Engineer: The binder, an antibody Fv, covers a helix of a Mycobacterium universal stress family protein and a neighbouring strand.

The target sequence is: MSVVVGYLAGRVGPSALQLAVRMARTLNTSLRVATIVPKPWLPGSLTQPDYEQWADELAADSAAEAQRYLRKVSDGVEVSYLHHEHRSVSGGLIEVVEEAHAEMLVLGSFPSGRRARVLIGSTADWLLHSSPVPVAISLASTTPTPAG

The starting design is: VH: EVQLQESGPSLVKPSQTLSLTCSVTGDSVTRNYWSWIRKFPGNKLEYMGYISYSGGTTYHPSLKSRISITRDTSKNQYYLQLNSVTTEDTATYYCASGNLSVWGAGTTVTVSS VL: DIVLTQSPATLSVTPGDSVSLSCRASQSIGTRLHWYQQKSHESPRLLIKYSLLLESGIPSRFSGSGSGTDFTLSINSVETEDFGMYFCQQSQQTIYTFGGGTKLEIK

Predicted structure:
């Protein structure tokens, strides 16, 4: 059993990671930090191996950033990092939740420029209707103290 | 599911050419990079080189004068040829996907008189 | 060429112990470091890619850390099926190199 948090560097704020760690600690379970890499039709200049390398490197960058944010707050919580390629972020997160037998899915803030009054983006809205597990959403736009 | 299987002789005489085949199923040999790796007695692994999806090759500098990696797209296979072998080429030879996420079972080749 | 130095060469443990295996690169490779397990008479199995990313189907007791030149593979609560050889591999250069391996064996 685990808590799953969706994370992508530059798109999802660190408050989702902080909430996810608190949930994992409260539930006495592990945390999986999942990056969903979109899998559109390949551009004419990209081959499948080039896409796979790009996807791996994007996910590695996101995992490294997440690890930096978590290193001071994740004491006592086992954290693993993974990525999943999927046509949609929401579908990818559902598959990760199912494969991990997760207890909870944590989502982060919406993209830059959204007002606080905009409650749910299309990804989060779909997940609230379709998730087989409870969903917690961090709407905080706070920036955590940078880790050194 | 991608699967790889090596085939070829288990015994080669010194100065001869070692030729191995990797049969690929579950993917096209033209859609990925494909590698050859060998493991010497004593558990030392050596990356020998690869053939890209475009047919271009890159080889370990120590092997460049003796190695050739080729493919046959109609058979969905790729090949290792290592010329002028010595007893120091005795190893288990593996084929693998370019990112080394999928490996064949390996084939042991002994170079001996 | 980038040399990868693994330590220790052999690590003897009892099932249930937690362990860490080290890989040091002769120059910075960022996070382009990957970990493999190889049991007797089997081919290598990818465990961790890019220092941190758990490969699909690999148990979560395996984890990786590090960047630059120092990398660690950790196994939390070793199980009997975990005994075997562990190799690190760099993908910073076009021609990959492997570490000399760490043998994880039962005490």
């Amino acid at each position: 059993m685990s808590v799953v948090v969706g994370y992508l560097a530059g798109r999802v704020g660190p408050s989702a990671l902080q909430l996810a760690v608190r949930m994992a600690r409260t539930l006495n379970t592990s945390l999986r930090v999942a990056t969903i890499v979109p899998k559109p039709w390949l551009p004419g200049s990209l081959t499948q191996p080039d896409y796979e390398q790009w996807a791996d490197e994007l996910a590695a960058d996101s995992a490294a950033e997440a690890q930096r944010y978590l290193r001071k707050v994740s004491d006592g919580v086992e954290v693993s990092y993974l990525h999943h390629e999927h046509r949609s972020v929401s579908g990818g997160l559902i598959e990760v939740v199912e494969e991990a037998h997760a207890e909870m899915l944590v989502l982060g803030s919406f993209p830059s420029g959204r007002r606080a009054r905009v409650l749910i983006g299309s990804t989060a809205d779909w997940l609230l209707h379709s998730s087989p597990v409870p969903v917690a959403i961090s709407l905080a736009s706070t920036t955590p103290t940078p880790a050194g | 599911e991608v699967q790889l299987q090596e085939s070829g002789p288990s015994l080669v005489k010194p100065s001869q050419t070692l030729s191995l085949t990797c049969s690929v199923t579950g993917d096209s040999v033209t859609r990925n990079y494909w590698s050859w790796i060998r493991k010497f007695p004593g558990n030392k692994l050596e990356y020998m080189g690869y053939i890209s999806y475009s047919g271009g090759t890159t080889y370990h500098p120590s092997l460049k004068s003796r190695i050739s990696i080729t493919r046959d797209t109609s058979k969905n296979q790729y090949y290792l040829q290592l010329n002028s072998v010595t007893t120091e080429d005795t190893a288990t030879y593996y084929c693998a996907s370019g990112n080394l996420s999928v490996w064949g079972a390996g084939t042991t080749v002994t170079v001996s008189s | 060429d980038i040399v990868l130095t693994q330590s220790p060469a052999t690590l003897s443990v009892t099932p249930g112990d937690s362990v860490s295996l080290s890989c040091r690169a002769s120059q910075s490779i960022g996070t382009r470091l990957h970990w493999y397990q190889q049991k007797s008479h089997e081919s290598p199995r990818l465990l961790i890619k890019y220092s941190l990313l758990l490969e699909s189907g690999i148990p979560s007791r395996f984890s990786g850390s590090g960047s630059g030149t120092d990398f660690t593979l950790s196994i939390n609560s070793v199980e009997t099926e975990d005994f075997g050889m562990y190799f690190c591999q760099q993908s910073q250069q076009t021609i990959y190199t492997f570490g000399g391996g760490t043998k994880l064996e039962i005490k």

Analyst: All structures and binding effects here are computed, not measured. Numbering runs sequentially along the heavy chain (HC) and light chain (LC), not by an antibody scheme.

Engineer: HC N32, in CDR-H1, rests against target P49. How does N to S at position 32 alter the interaction?

Analyst: It is predicted to weaken greatly, leaving no reliable pose. Serine may be too short to support the loop against the proline.

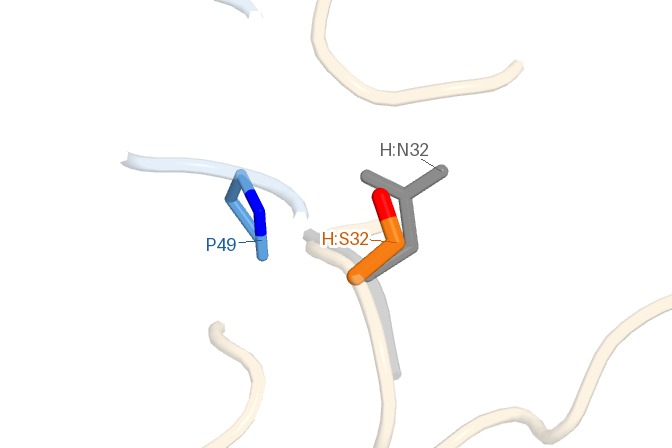
HC N to S at position 32 near target P49, with the old side chain gray, the new orange and the target blue. Each close-up shows one of several predicted models, with close polar atoms joined by dashes; the text follows the consensus of the predictions, so the two can differ.

Engineer: LC R32, in CDR-L1, forms a salt bridge with target E57. Is R to A at position 32 likely to gain or lose affinity?

Analyst: Likely to lose a great deal. No convincing complex forms, presumably because alanine has neither the reach nor the charge to meet the glutamate.

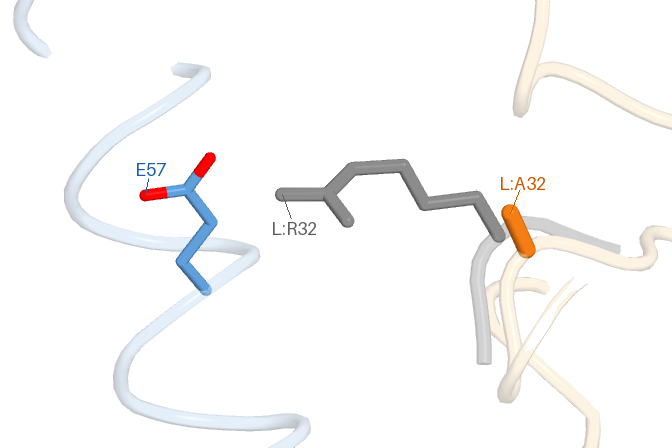
LC R to A at position 32, beside target E57.

Engineer: The next round combines HC R to S at position 31 with LC I to V at 29, R to K at 32 and T to P at 94. HC R31 grazes target Q48 and P49, LC R32 pairs with E57, and the others make no lasting contact. Gain or loss?

Analyst: A predicted gain, and all four carry forward. HC S31 brushes P49, LC K32 brushes E57, and LC V29 and P94 stay clear. Lysine keeps the positive charge, but these contacts don't explain the gain.

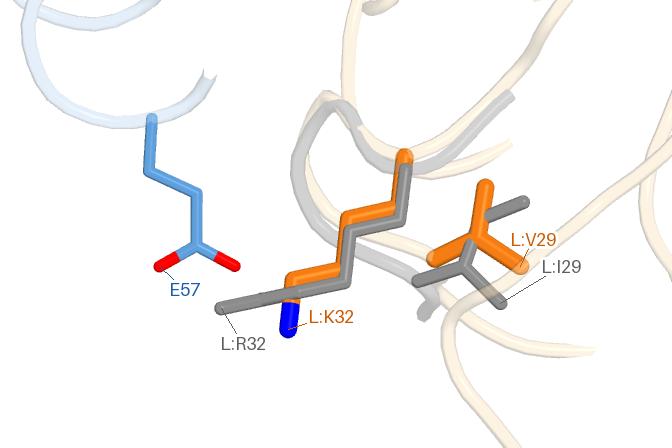
LC R to K at position 32 and I to V at 29, with target E57.

Engineer: LC L53, in CDR-L2, nestles against target A59, A60, Y81 and L82. Is L to M at position 53, with LC K to R at 32 beside E57, expected to increase affinity?

Analyst: No, a large decrease is expected, with no dependable pose. Arginine was tolerated at the start, so suspicion falls on methionine.

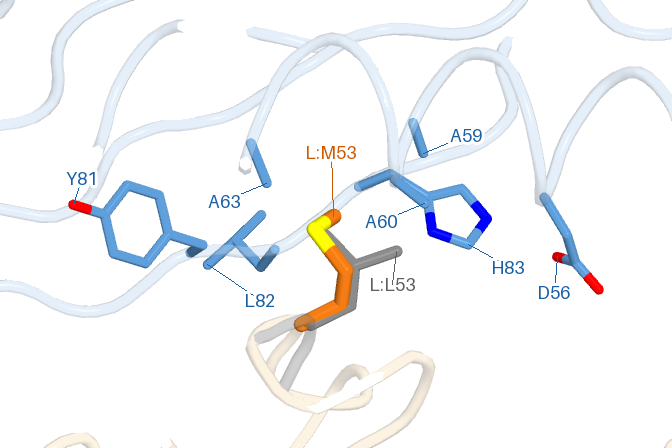
LC L to M at position 53, with target A59, A60, Y81 and L82.

Engineer: Take HC Y to G at position 33, with LC K to L at 32, Y to G at 50 and L to D at 54. In order, the old residues touch target P49; E57; D56, E57 and A60; and the Y81 backbone. How does the interaction change?

Analyst: It is predicted to weaken sharply, and placement becomes uncertain. Losing aromatic rings and shifting charge toward an already acidic surface could both hurt.

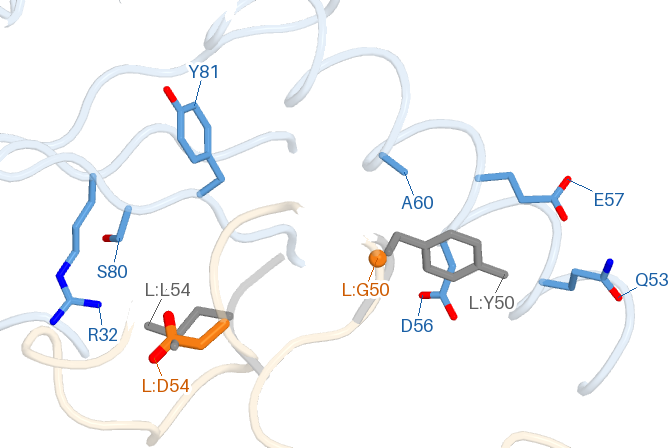
LC Y to G at position 50 and L to D at 54, overlaid on the earlier pose with target D56, E57, A60 and Y81.

Engineer: LC K49, a framework residue, lies against target D56 in a salt bridge. Does K to R at position 49 gain or lose affinity?

Analyst: It likely loses heavily, with no trustworthy pose. The charge survives, so arginine's broader tip may simply not fit.

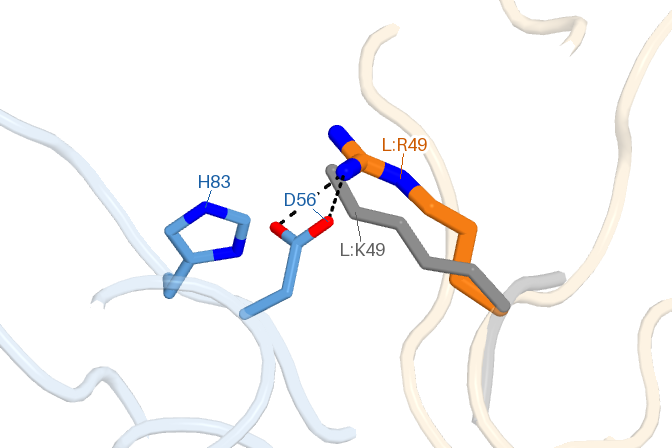
LC K to R at position 49, with target D56 and H83.

Engineer: Now HC Y to R at position 33, with LC Y to N at 50, L to I at 52 and L to I at 54. LC L52 covers target A63, A64 and Q67, while the others meet P49, the helix and Y81 as before. Gain or loss?

Analyst: A large predicted loss, without a settled pose. Asparagine offers less surface than tyrosine, and isoleucine branches nearer the backbone than leucine, but no single cause can be separated.

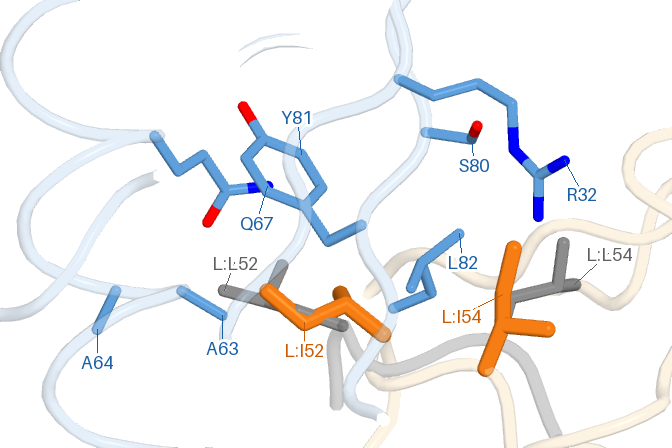
LC L to I at positions 52 and 54, with target A63, A64, Q67 and Y81.

Engineer: LC L53 sits between the target's helix and strand. Is L to R at position 53 expected to raise affinity?

Analyst: No, a steep fall is expected, and no credible pose remains. A long, charged side chain probably suits this hydrophobic patch poorly.

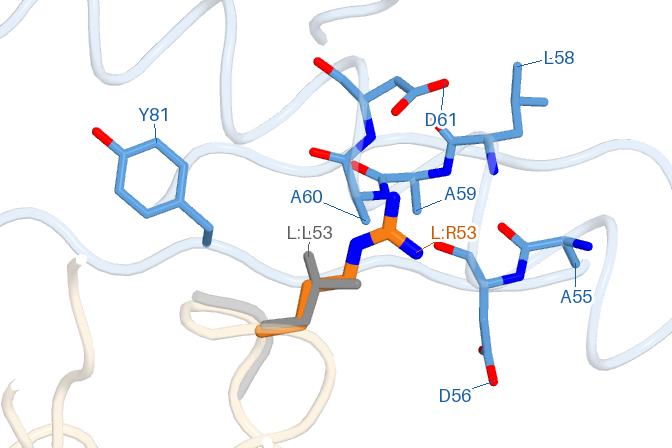
LC L to R at position 53, overlaid on the earlier pose with target A59, A60 and Y81.

Engineer: What about HC N to D at position 32, with LC Y to R at 50, L to F at 53 and L to Q at 54? The old residues touch target P49, the helix, the hydrophobic patch and Y81, respectively.

Analyst: The modelled interaction is greatly diminished, with no clear placement. Phenylalanine may crowd the patch, though any of these mutations could contribute.

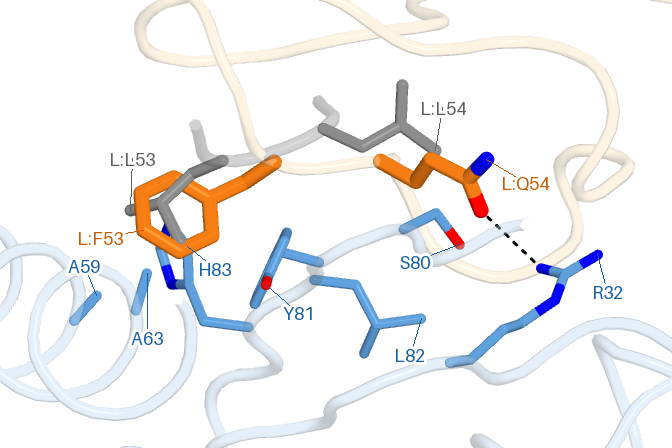
LC L to F at position 53 and L to Q at 54, with target A59, Y81 and L82.

Engineer: Does LC L to M at position 53 alone, replacing the leucine against target A59, A60, Y81 and L82, gain or lose affinity?

Analyst: It likely loses a lot, again without a reliable pose. Methionine is hydrophobic too, so leucine's compact, branched shape seems to matter. This mutation could account for its earlier round by itself.

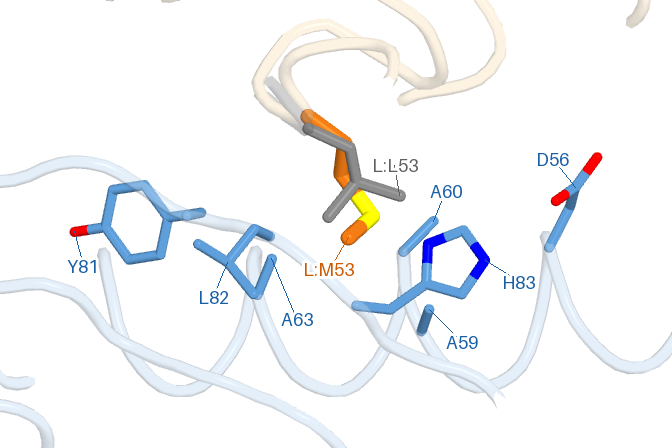
LC L to M at position 53, with target A59, A60, Y81 and L82.

Engineer: HC Y33 leans on target P49, and LC Q93, in CDR-L3, makes no regular contact. Are HC Y to N at position 33 and LC Q to S at 93 a gain or a loss?

Analyst: A predicted gain, and both join the best design so far. HC N33 still meets P49, so the ring appears dispensable, while LC S93 stays clear. The contacts give no evident reason for the improvement.

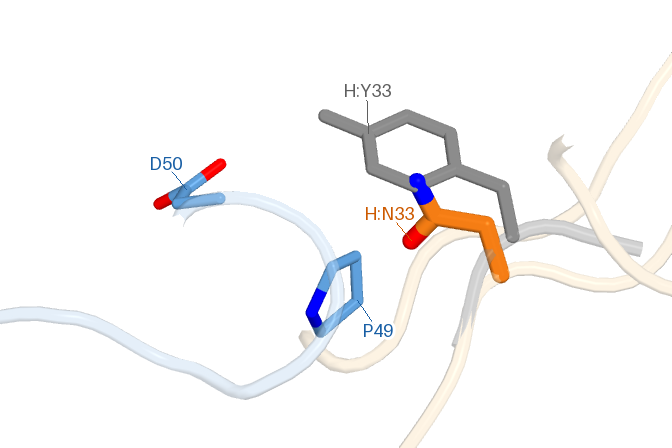
HC Y to N at position 33, with target P49 and D50.

Engineer: LC T31, in CDR-L1, only skims target A60. Is T to L at position 31 expected to increase affinity?

Analyst: Yes, an increase is expected, and it carries forward. LC L31 lies against A60 and A64, although LC L52 loses target Q67. Those alanines offer a low, nonpolar stretch of helix that leucine probably covers better.

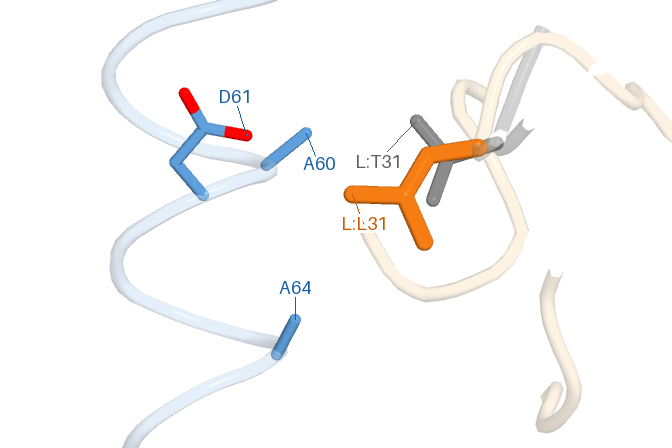
LC T to L at position 31, with target A60, D61 and A64.

Engineer: LC Y50 lies along target D56, E57 and A60, and LC L54 hydrogen bonds to Y81, backbone to backbone. How do Y to F at position 50 and L to F at 54 alter the interaction?

Analyst: It is predicted to weaken. LC F50 keeps its partners, and LC F54 keeps the bond and adds target S80. LC L52 trades A64 for Q67 and Y81. The missing hydroxyl near the acids or that shift might be responsible.

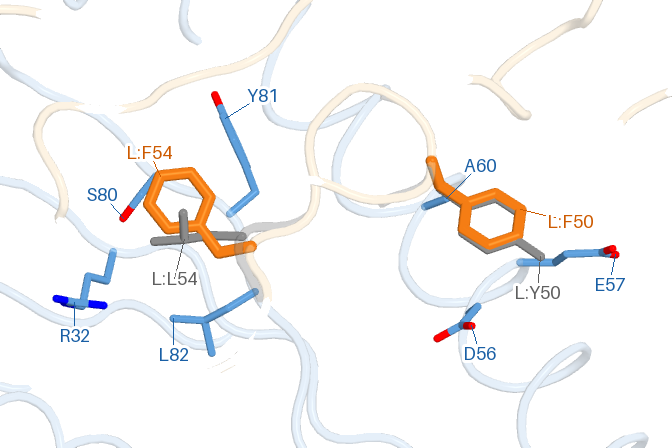
LC Y to F at position 50 and L to F at 54, with target D56, E57, S80 and Y81.

Engineer: LC K49 pairs with target D56, and LC L52 covers A63 and A64. Do K to N at position 49 and L to W at 52 gain or lose affinity?

Analyst: They likely lose much of it. The binder docks differently, with LC W52 against target P38, P40, L46 and W54, and LC N49 grazing R11. Losing the salt bridge while adding bulk plausibly disfavors the original site.

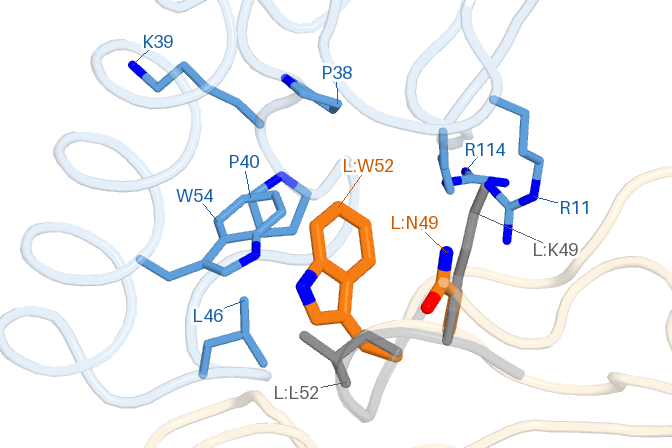
LC K to N at position 49 and L to W at 52, with the earlier binder overlaid on the variant's pose near target R11, P38, P40 and W54.

Engineer: LC K49 and Y50 both contact target D56. Are K to S at position 49 and Y to H at 50 a gain or a loss?

Analyst: A large predicted loss, with no firm pose. Serine cannot form the salt bridge, and histidine probably covers less helix.

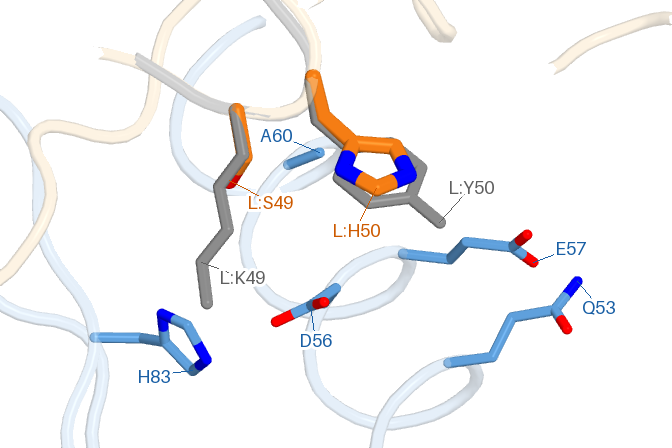
LC K to S at position 49 and Y to H at 50, overlaid on the earlier pose with target D56, E57 and A60.

Engineer: LC S93 sits off the interface. Is reverting it, S to Q at position 93, expected to increase affinity?

Analyst: No, little change is expected, and serine stays. Glutamine makes no steady contact either, which suggests HC N33 supplied the earlier gain.

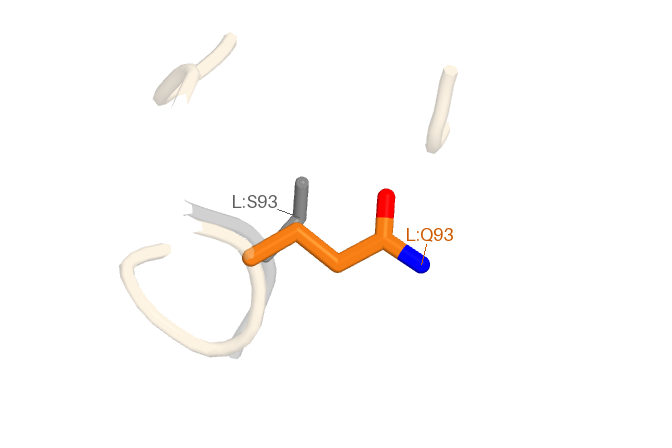
LC S to Q at position 93, with no target residue close enough to draw.

Engineer: LC L53 fills the hydrophobic patch, and LC L54 bonds to target Y81. What do L to K at position 53 and L to W at 54 do?

Analyst: The predicted interaction is much diminished, with no stable placement. Lysine probably suits the patch as poorly as arginine, and tryptophan's share is unclear.

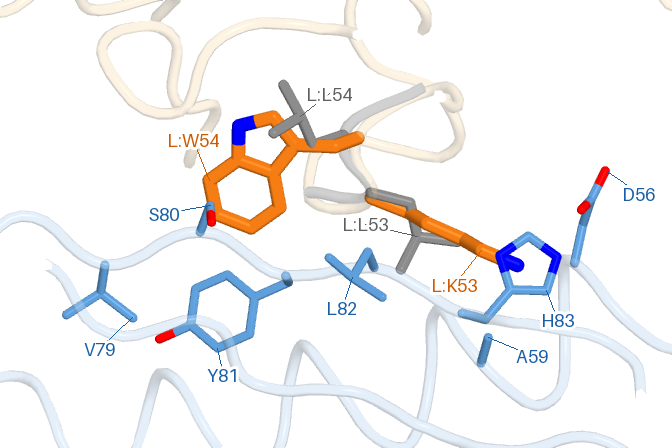
LC L to K at position 53 and L to W at 54, overlaid on the earlier pose with target A59, Y81 and L82.

Engineer: Which design comes out best overall?

Analyst: The one from the round introducing LC L31, predicted to bind far better than the start, with a confident interface.

Its sequence is: VH: EVQLQESGPSLVKPSQTLSLTCSVTGDSVTSNNWSWIRKFPGNKLEYMGYISYSGGTTYHPSLKSRISITRDTSKNQYYLQLNSVTTEDTATYYCASGNLSVWGAGTTVTVSS VL: DIVLTQSPATLSVTPGDSVSLSCRASQSVGLKLHWYQQKSHESPRLLIKYSLLLESGIPSRFSGSGSGTDFTLSINSVETEDFGMYFCQQSQSPIYTFGGGTKLEIK

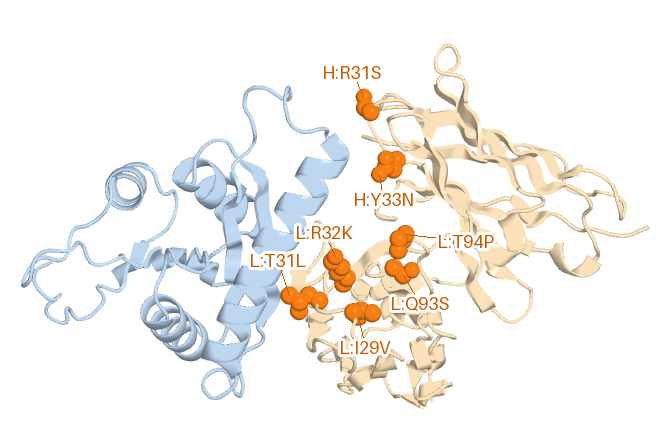
The final complex, with the target pale blue, the binder pale orange and side chains that differ from the start as orange spheres.

Engineer: What does this target want from a binder?

Analyst: The predictions favor positive charges facing its acidic helix: LC K49 at D56 and LC K32, which forms a salt bridge with E57 in the final model, with LC Y50 alongside. They favor leucines on the nonpolar surface: LC L53 between helix and strand, and LC L31 and L52 over the alanines. LC L54 holds target Y81 through its backbone, while framework LC S60 and N76 hydrogen bond to E78, and LC G64 to Q67. HC N33 and Y53 cover target P49.

The predictions argue against shortening HC N32 to serine, removing the charge at LC 32, or replacing LC K49 or L53, even with similar residues. Every variant altering LC Y50, L52 or L54 also fares worse, though always with other mutations present.